Binder substitutions against GTP cyclohydrolase 1

The target was GTP cyclohydrolase 1 from Haemophilus influenzae, the enzyme that begins bacterial folate synthesis.

Target sequence: MSKISLDALNVRNALIEKGIETPMIDPTQAKNERRESIAKHMHEVMKLIGLDLRDDSLEETPNRLAKMFIDEIFSGMDYANFPKMTKIKNQMKVSEMVQVNDITLTSTCEHHFVTIDGKVCVAYYPKDWVIGLSKINRIVSFFAQRPQVQERLTEQLLTAFQTILETDDVAVYVKATHFCVKARGIRDTNSYTVTSAYGGVFLEDRDTRKEFLATVQK

Starting minibinder, 74 residues: QSLPERMFDEMYELLEIMRELSKDPTEENKKLSFIVWQLIFAIFDELIDELPDDDEDLDQDYADFLEEFENADA

The site on the target comprised strand residues Lys87 to Lys89 and Trp129 to Ile131, helical residues Leu133 to Lys135 and Arg138, and loop residues Lys84, Thr86, Gln91, Met92, Val94 and Gly132. Every structure and every effect on binding was a computational prediction, not a measurement. Each design was made from, and compared with, the best so far, called the reference. Substitutions were always in the binder.

The first design carried p.Asp61Arg in helix 3. The starting binder could not be placed reliably, so the contacts of Asp61 were unknown. With this substitution, the binder was predicted to hold the target slightly more firmly, and it became the reference. Arg61 made no lasting contact, leaving the gain unexplained.

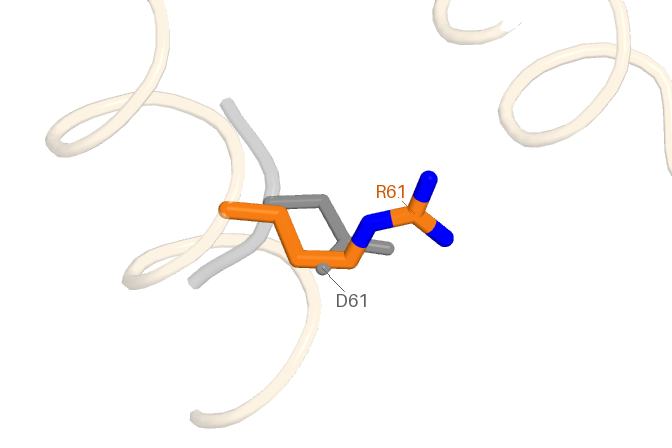
Close-up of p.Asp61Arg, old side chain gray and new orange, with no target residue (blue elsewhere) near enough to draw. Only one of the repeated predictions is pictured each time, with dashes for its possible hydrogen bonds; the text goes by what most predictions agree on, which may be fewer bonds.

Next came p.Ser33Lys in helix 2 and p.Asp73Ala in helix 3. Ser33 had grazed target Met92, and Asp73 had no steady partner. Modelled recognition improved greatly, and both were carried forward. Lys33 and Ala73 each rested against Met92. A longer aliphatic stem and the removal of a carboxylate probably suited that hydrophobic residue, though neither was tested alone.

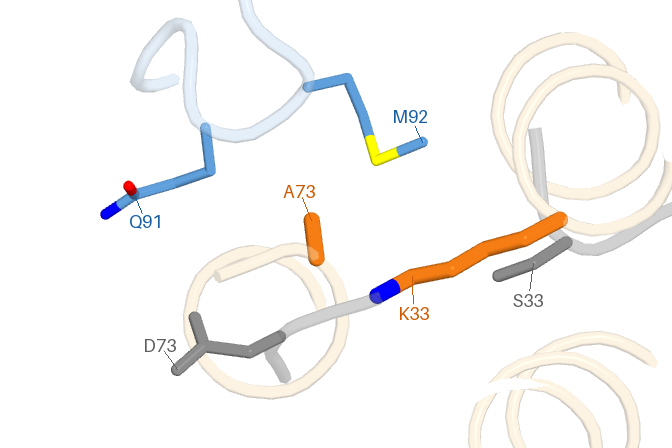
Substitutions p.Ser33Lys and p.Asp73Ala with target Gln91 and Met92.

In helix 2, p.Phe44Met replaced a ring lying against target Thr86 and Ile88. Binding was expected to be about on par with the reference, which stayed. Met44 only brushed those residues, suggesting that close packing here was dispensable.

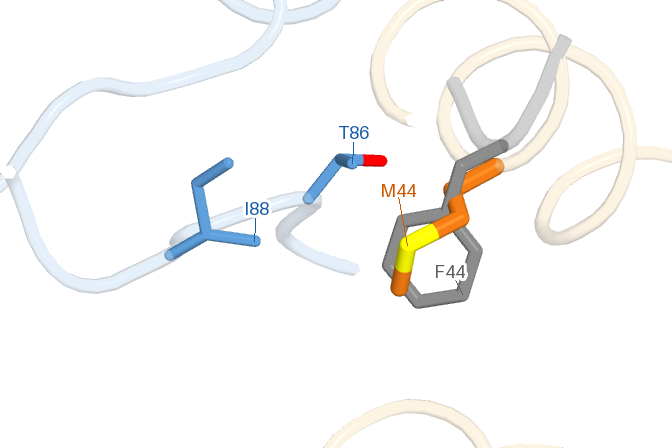
Substitution p.Phe44Met with target Thr86 and Ile88.

Another design paired p.Ile48Thr in helix 2 with p.Glu70Met in helix 3. Ile48 had touched target Lys84, while Glu70 had lain against target Lys89 and hydrogen-bonded to its backbone. Computed binding was far weaker. Thr48 hydrogen-bonded to target Thr86 and Lys135, but Met70 lost the bond to Lys89, and binder Asp53 lost its salt bridge to Lys84. These losses may have outweighed the gains.

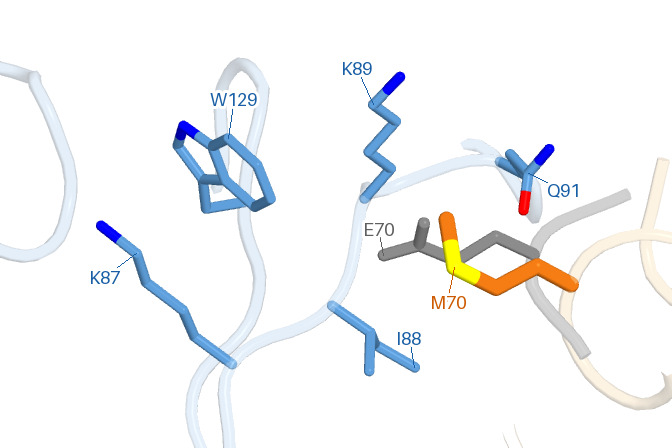
Substitution p.Glu70Met with target Lys89, Gln91 and their neighbours.

The same glutamate beside target Lys89 was changed alone in p.Glu70Gln. The binder was predicted to hold the target less firmly. Gln70 kept the hydrogen bond, so the missing negative charge near the lysine was a plausible cause, although the binder's Asp53 salt bridge also disappeared.

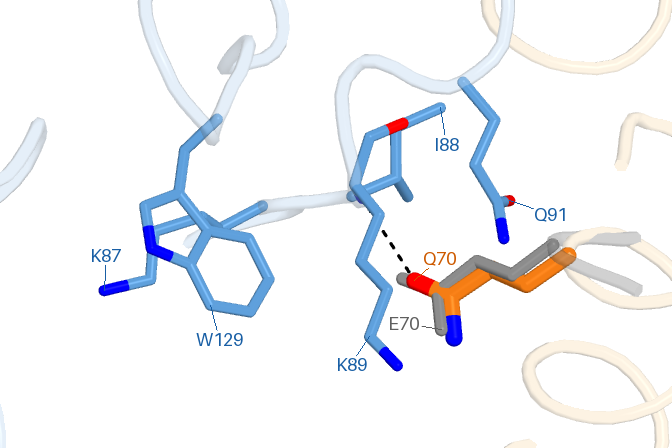
Substitution p.Glu70Gln with target Ile88, Lys89 and Gln91.

In helix 2, p.Asp45Tyr replaced an aspartate that hydrogen-bonded to target Thr86 and Ser134 and formed a salt bridge with Lys135. Predicted recognition was far poorer, and no dependable binding arrangement emerged. A bulky, neutral ring probably could not stand in for a small carboxylate in this polar network.

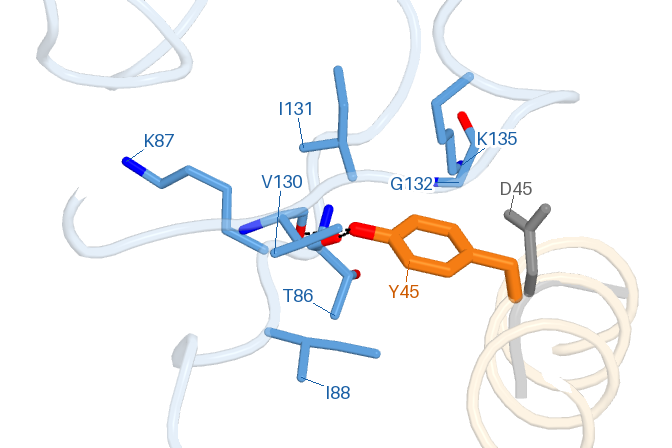
Substitution p.Asp45Tyr with target Thr86, Gly132 and Lys135.

The next design combined p.Lys33Ile, p.Asp53Gln and p.Ala73Phe. Lys33 and Ala73 had touched target Met92, and loop residue Asp53 had paired with target Lys84. Much weaker binding was expected, and the binder's placement became uncertain. Crowding at Met92 or the lost charge could have been responsible.

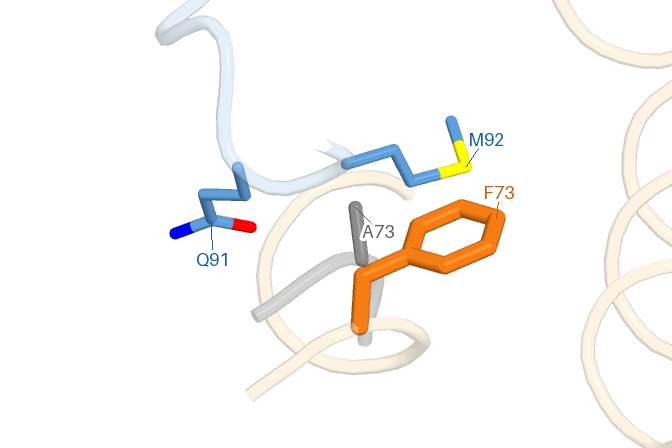
Substitution p.Ala73Phe with target Gln91 and Met92.

Helix 2 then received p.Phe34Met, p.Ile43Leu and p.Phe44Met. Phe34 had covered target Met92 and Val94, Ile43 had no regular partner, and Phe44 had met target Thr86 and Ile88. Computed binding was about level with the reference, which was retained. Met34 kept only Met92, Leu43 stayed unengaged, and Met44 made glancing contact. Flexible hydrophobic side chains apparently sufficed.

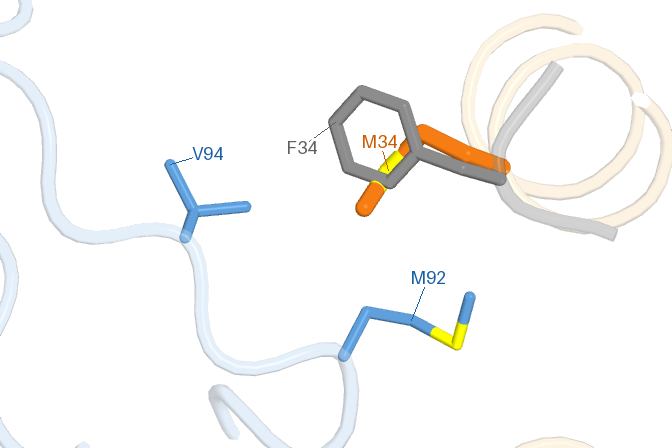
Substitution p.Phe34Met with target Met92 and Val94.

A further design joined p.Phe44Met, p.Glu70Gln and p.Ala74Gln. On the target, Phe44 had touched Thr86 and Ile88, Glu70 had touched Lys89, and the terminal Ala74 had touched Gln91. The modelled hold was slightly less firm. Met44 sat loosely, while both glutamines preserved the earlier contacts. The single substitutions pointed to position 70 as the likelier cost.

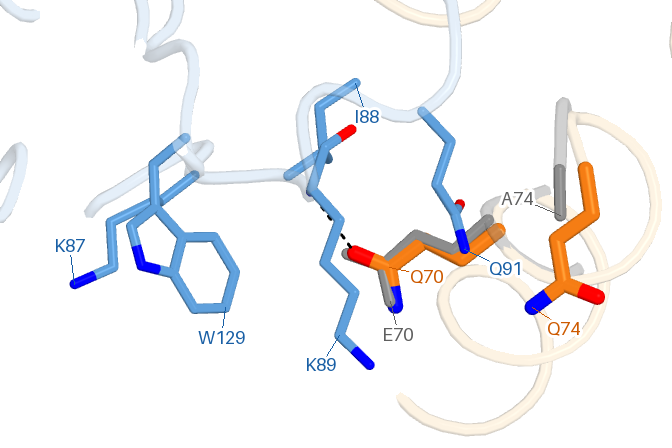
Substitutions p.Glu70Gln and p.Ala74Gln with target Lys89 and Gln91.

Then p.Phe44Leu accompanied p.Asp59Tyr and p.Leu66Lys, the latter two in helix 3. Phe44 had contacted target Thr86 and Ile88, Leu66 had contacted Ile88, and Asp59 had no stable contact. Predicted recognition improved, and this became the reference. Leu44 barely reached the target, but Tyr59 hydrogen-bonded to target Lys84, and Lys66 bonded to the backbone of target Lys87 while still leaning on Ile88. The added hydrogen bonds plausibly helped, though no substitution could be credited alone.

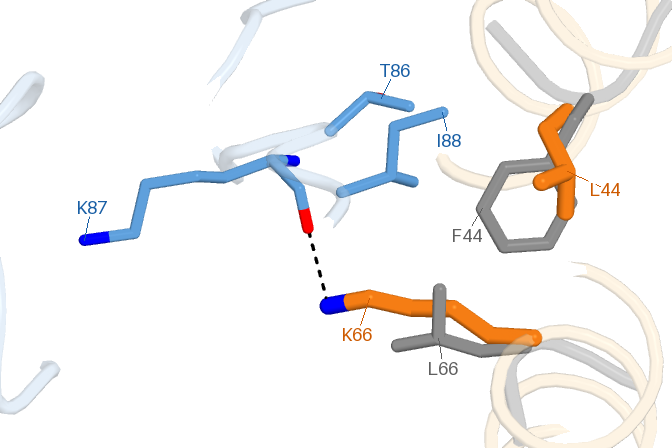
Substitutions p.Phe44Leu and p.Leu66Lys with target Thr86, Lys87 and Ile88.

That reference received p.Phe34Met, p.Glu46Ala and p.Phe69Tyr. Phe34 had lain on target Met92 and Val94, Glu46 had no steady partner, and Phe69 in helix 3 had touched target Ile88. Binding was expected to be similar, and the reference stood. Met34 and Tyr69 preserved those contacts and Ala46 added none, which probably explained the tie.

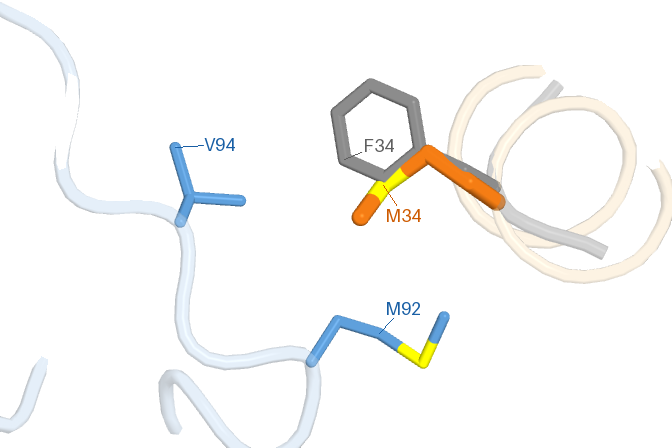
Substitution p.Phe34Met beside target Met92 and Val94.

Next were p.Asp49Tyr, p.Leu51Gln and p.Ala73Gln. Asp49 in helix 2 had formed salt bridges with target Lys135 and Arg138, loop residue Leu51 had skimmed target Lys84, and Ala73 had touched target Met92. Computed binding was far weaker, with no trustworthy placement. Losing the acid opposite a basic patch was a likely cause, but its effect was not isolated.

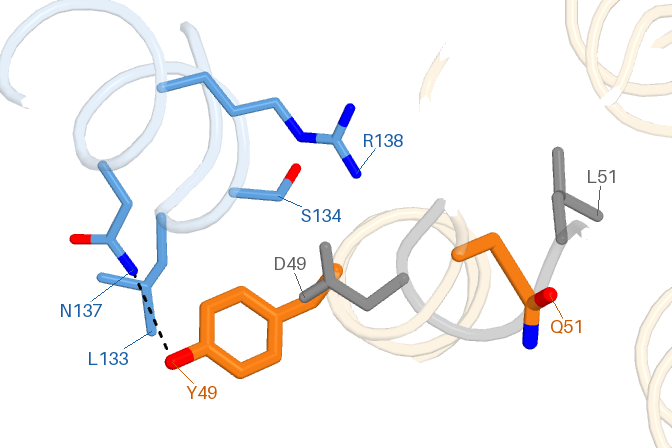
Substitutions p.Asp49Tyr and p.Leu51Gln, with the old binder overlaid on the new pose, near target Leu133, Ser134, Asn137 and Arg138.

The pair p.Leu47Ala and p.Leu51Ile changed an unengaged helix 2 leucine and the leucine skimming target Lys84. The binder was predicted to hold the target about as firmly, and neither was kept. Ala47 remained unengaged, and Ile51 hydrogen-bonded to Lys84 through its own backbone, so neither leucine side chain seemed essential.

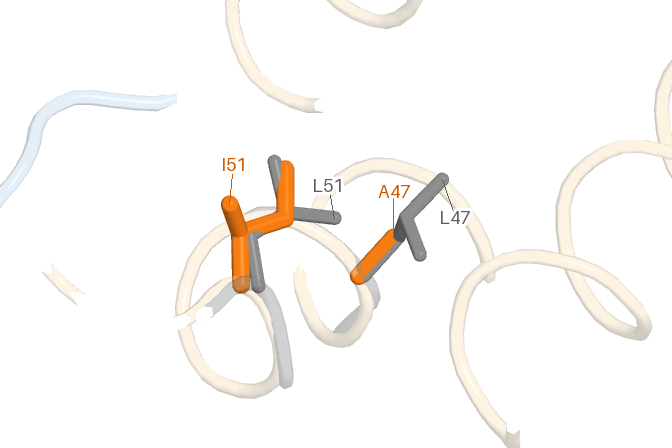
Substitutions p.Leu47Ala and p.Leu51Ile, with no target residue close enough to draw.

In helix 2, p.Phe41Leu replaced a ring spanning target Thr86, Ile88, Val130, Ile131 and Gly132. Modelled recognition roughly equalled that of the reference, which stayed. Leu41 retained only Ile88, suggesting that a sizeable hydrophobic side chain mattered more than the breadth of contact.

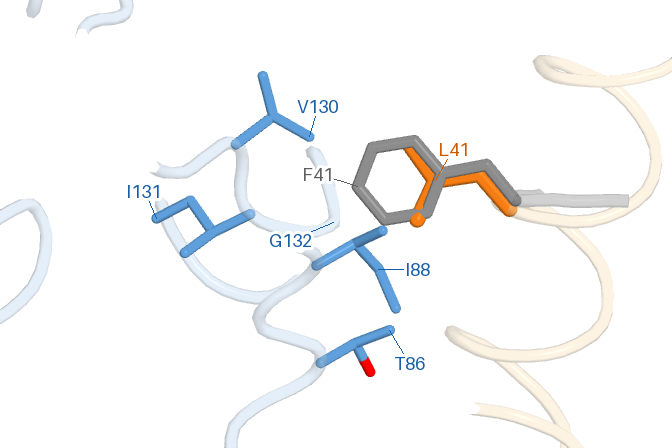
Substitution p.Phe41Leu with target Thr86, Ile88 and Val130 to Gly132.

In helix 3, p.Ala63Glu altered a residue with no consistent target contact. Comparable binding was expected, and the reference was unchanged. Glu63 also found no partner, presumably leaving its charge in solvent.

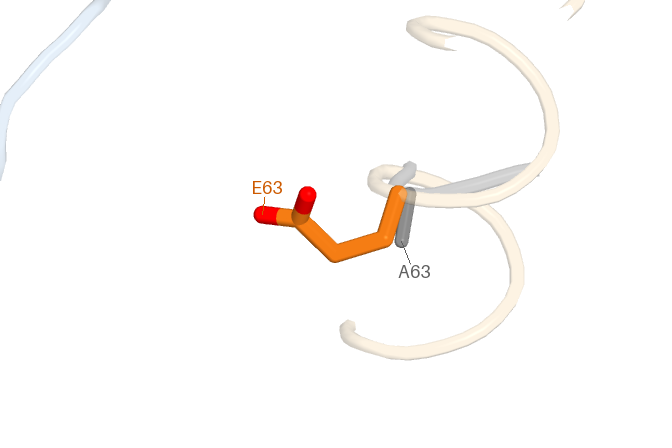
Substitution p.Ala63Glu, with no target residue near enough to show.

The substitution p.Glu70Asn shortened and neutralized a side chain that touched target Ile88 and Lys89 and bonded to the latter's backbone. Computed binding was weaker. Asn70 still touched Lys89 but lost the hydrogen bond and Ile88. Reach may have mattered, but since glutamine had also fallen short, charge was the likelier common factor.

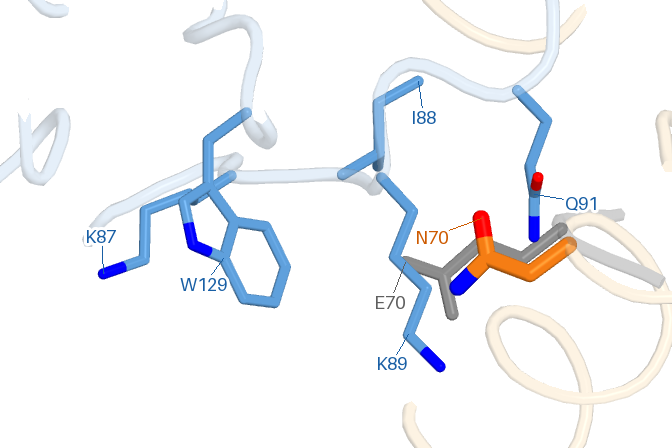
Substitution p.Glu70Asn with target Ile88, Lys89 and Gln91.

Another design combined p.Phe41Ser, p.Tyr59Ala and p.Ala74Leu. Phe41 had covered the target patch around Ile88 and Val130, Tyr59 had bonded to target Lys84, and Ala74 had touched target Gln91. The predicted hold was much less firm. Leu74 kept its contact, but Ser41 scarcely reached Ile88, Ala59 lost Lys84, and binder Asp45 let go of target Thr86. Removing either ring could have contributed.

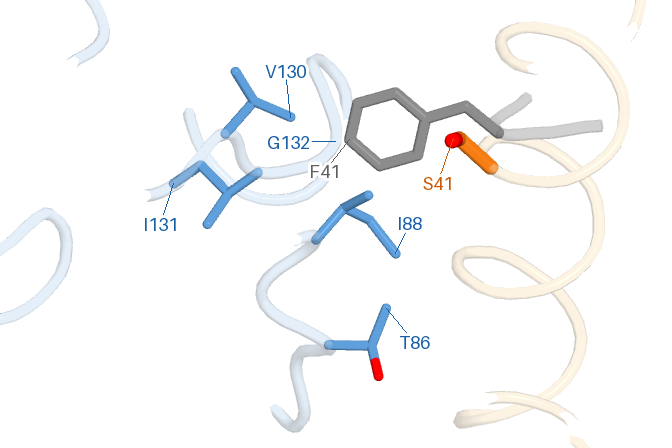
Substitution p.Phe41Ser with target Thr86, Ile88 and Val130 to Gly132.

The ring over that same patch was replaced alone in p.Phe41Thr. Modelled recognition was far poorer. Thr41 touched only target Ile88, as leucine had, but binder Asp45 now lost its hydrogen bonds to target Thr86 and the Ser134 backbone. A small polar residue probably failed to support that neighbouring network.

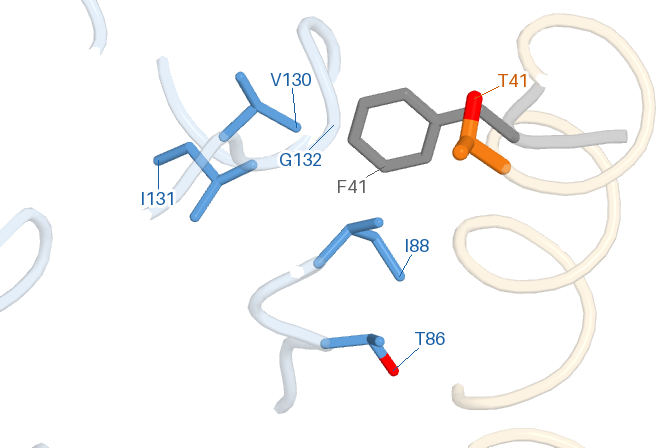
Substitution p.Phe41Thr with target Thr86, Ile88 and Val130 to Gly132.

Helix 2 also received p.Phe34Ile, p.Trp37Ile and p.Leu44Thr together. Both aromatic residues had covered target Met92 and Val94, Trp37 also reached target Ile88 and Val130, and Leu44 had brushed target Thr86 and Ile88. Far weaker binding was expected, and the binder could not be positioned with confidence. Smaller, beta-branched residues may have eroded the hydrophobic face or destabilized the helix, with individual effects unresolved.

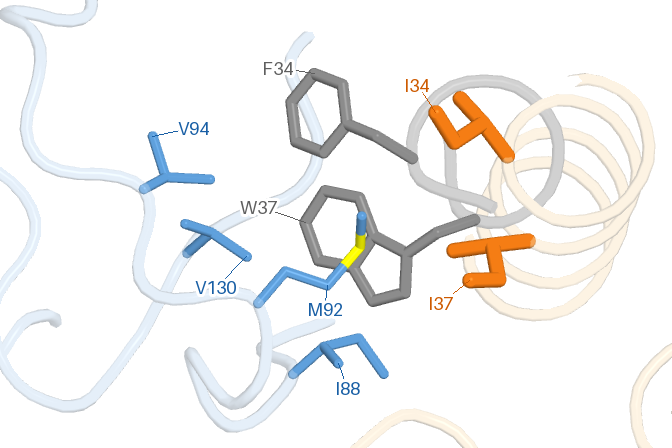
Substitutions p.Phe34Ile and p.Trp37Ile with target Ile88, Met92, Val94 and Val130.

The best design overall carried p.Ser33Lys, p.Phe44Leu, p.Asp59Tyr, p.Asp61Arg, p.Leu66Lys and p.Asp73Ala. It ranked far above the start in predicted binding, with moderate confidence in its interface.

Final sequence: QSLPERMFDEMYELLEIMRELSKDPTEENKKLKFIVWQLIFAILDELIDELPDDDEDLYQRYADFKEEFENAAA

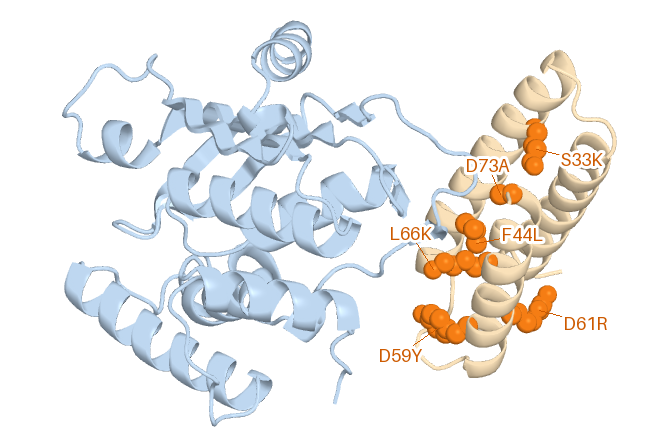
The final complex, target pale blue and binder pale orange, with side chains differing from the start as orange spheres.

The predictions favored a hydrophobic face on binder helix 2, with Phe34, Trp37 and Phe41 covering target Ile88, Met92, Val94 and Val130. Methionine was tolerated at binder positions 34 and 44, and leucine at 41 and 44. Around this face they favored acids: Asp45 at target Thr86, Ser134 and Lys135, Glu70 at target Lys89 and, less directly supported, Asp49 at target Lys135 and Arg138 and Asp53 at target Lys84. Binder Lys33 and Ala73 were favored together beside target Met92, as was the combination of Leu44 with hydrogen-bonding Tyr59 and Lys66. The clearest things to avoid in the binder were a small polar residue at 41, a bulky neutral ring at 45 and loss of the carboxylate at 70.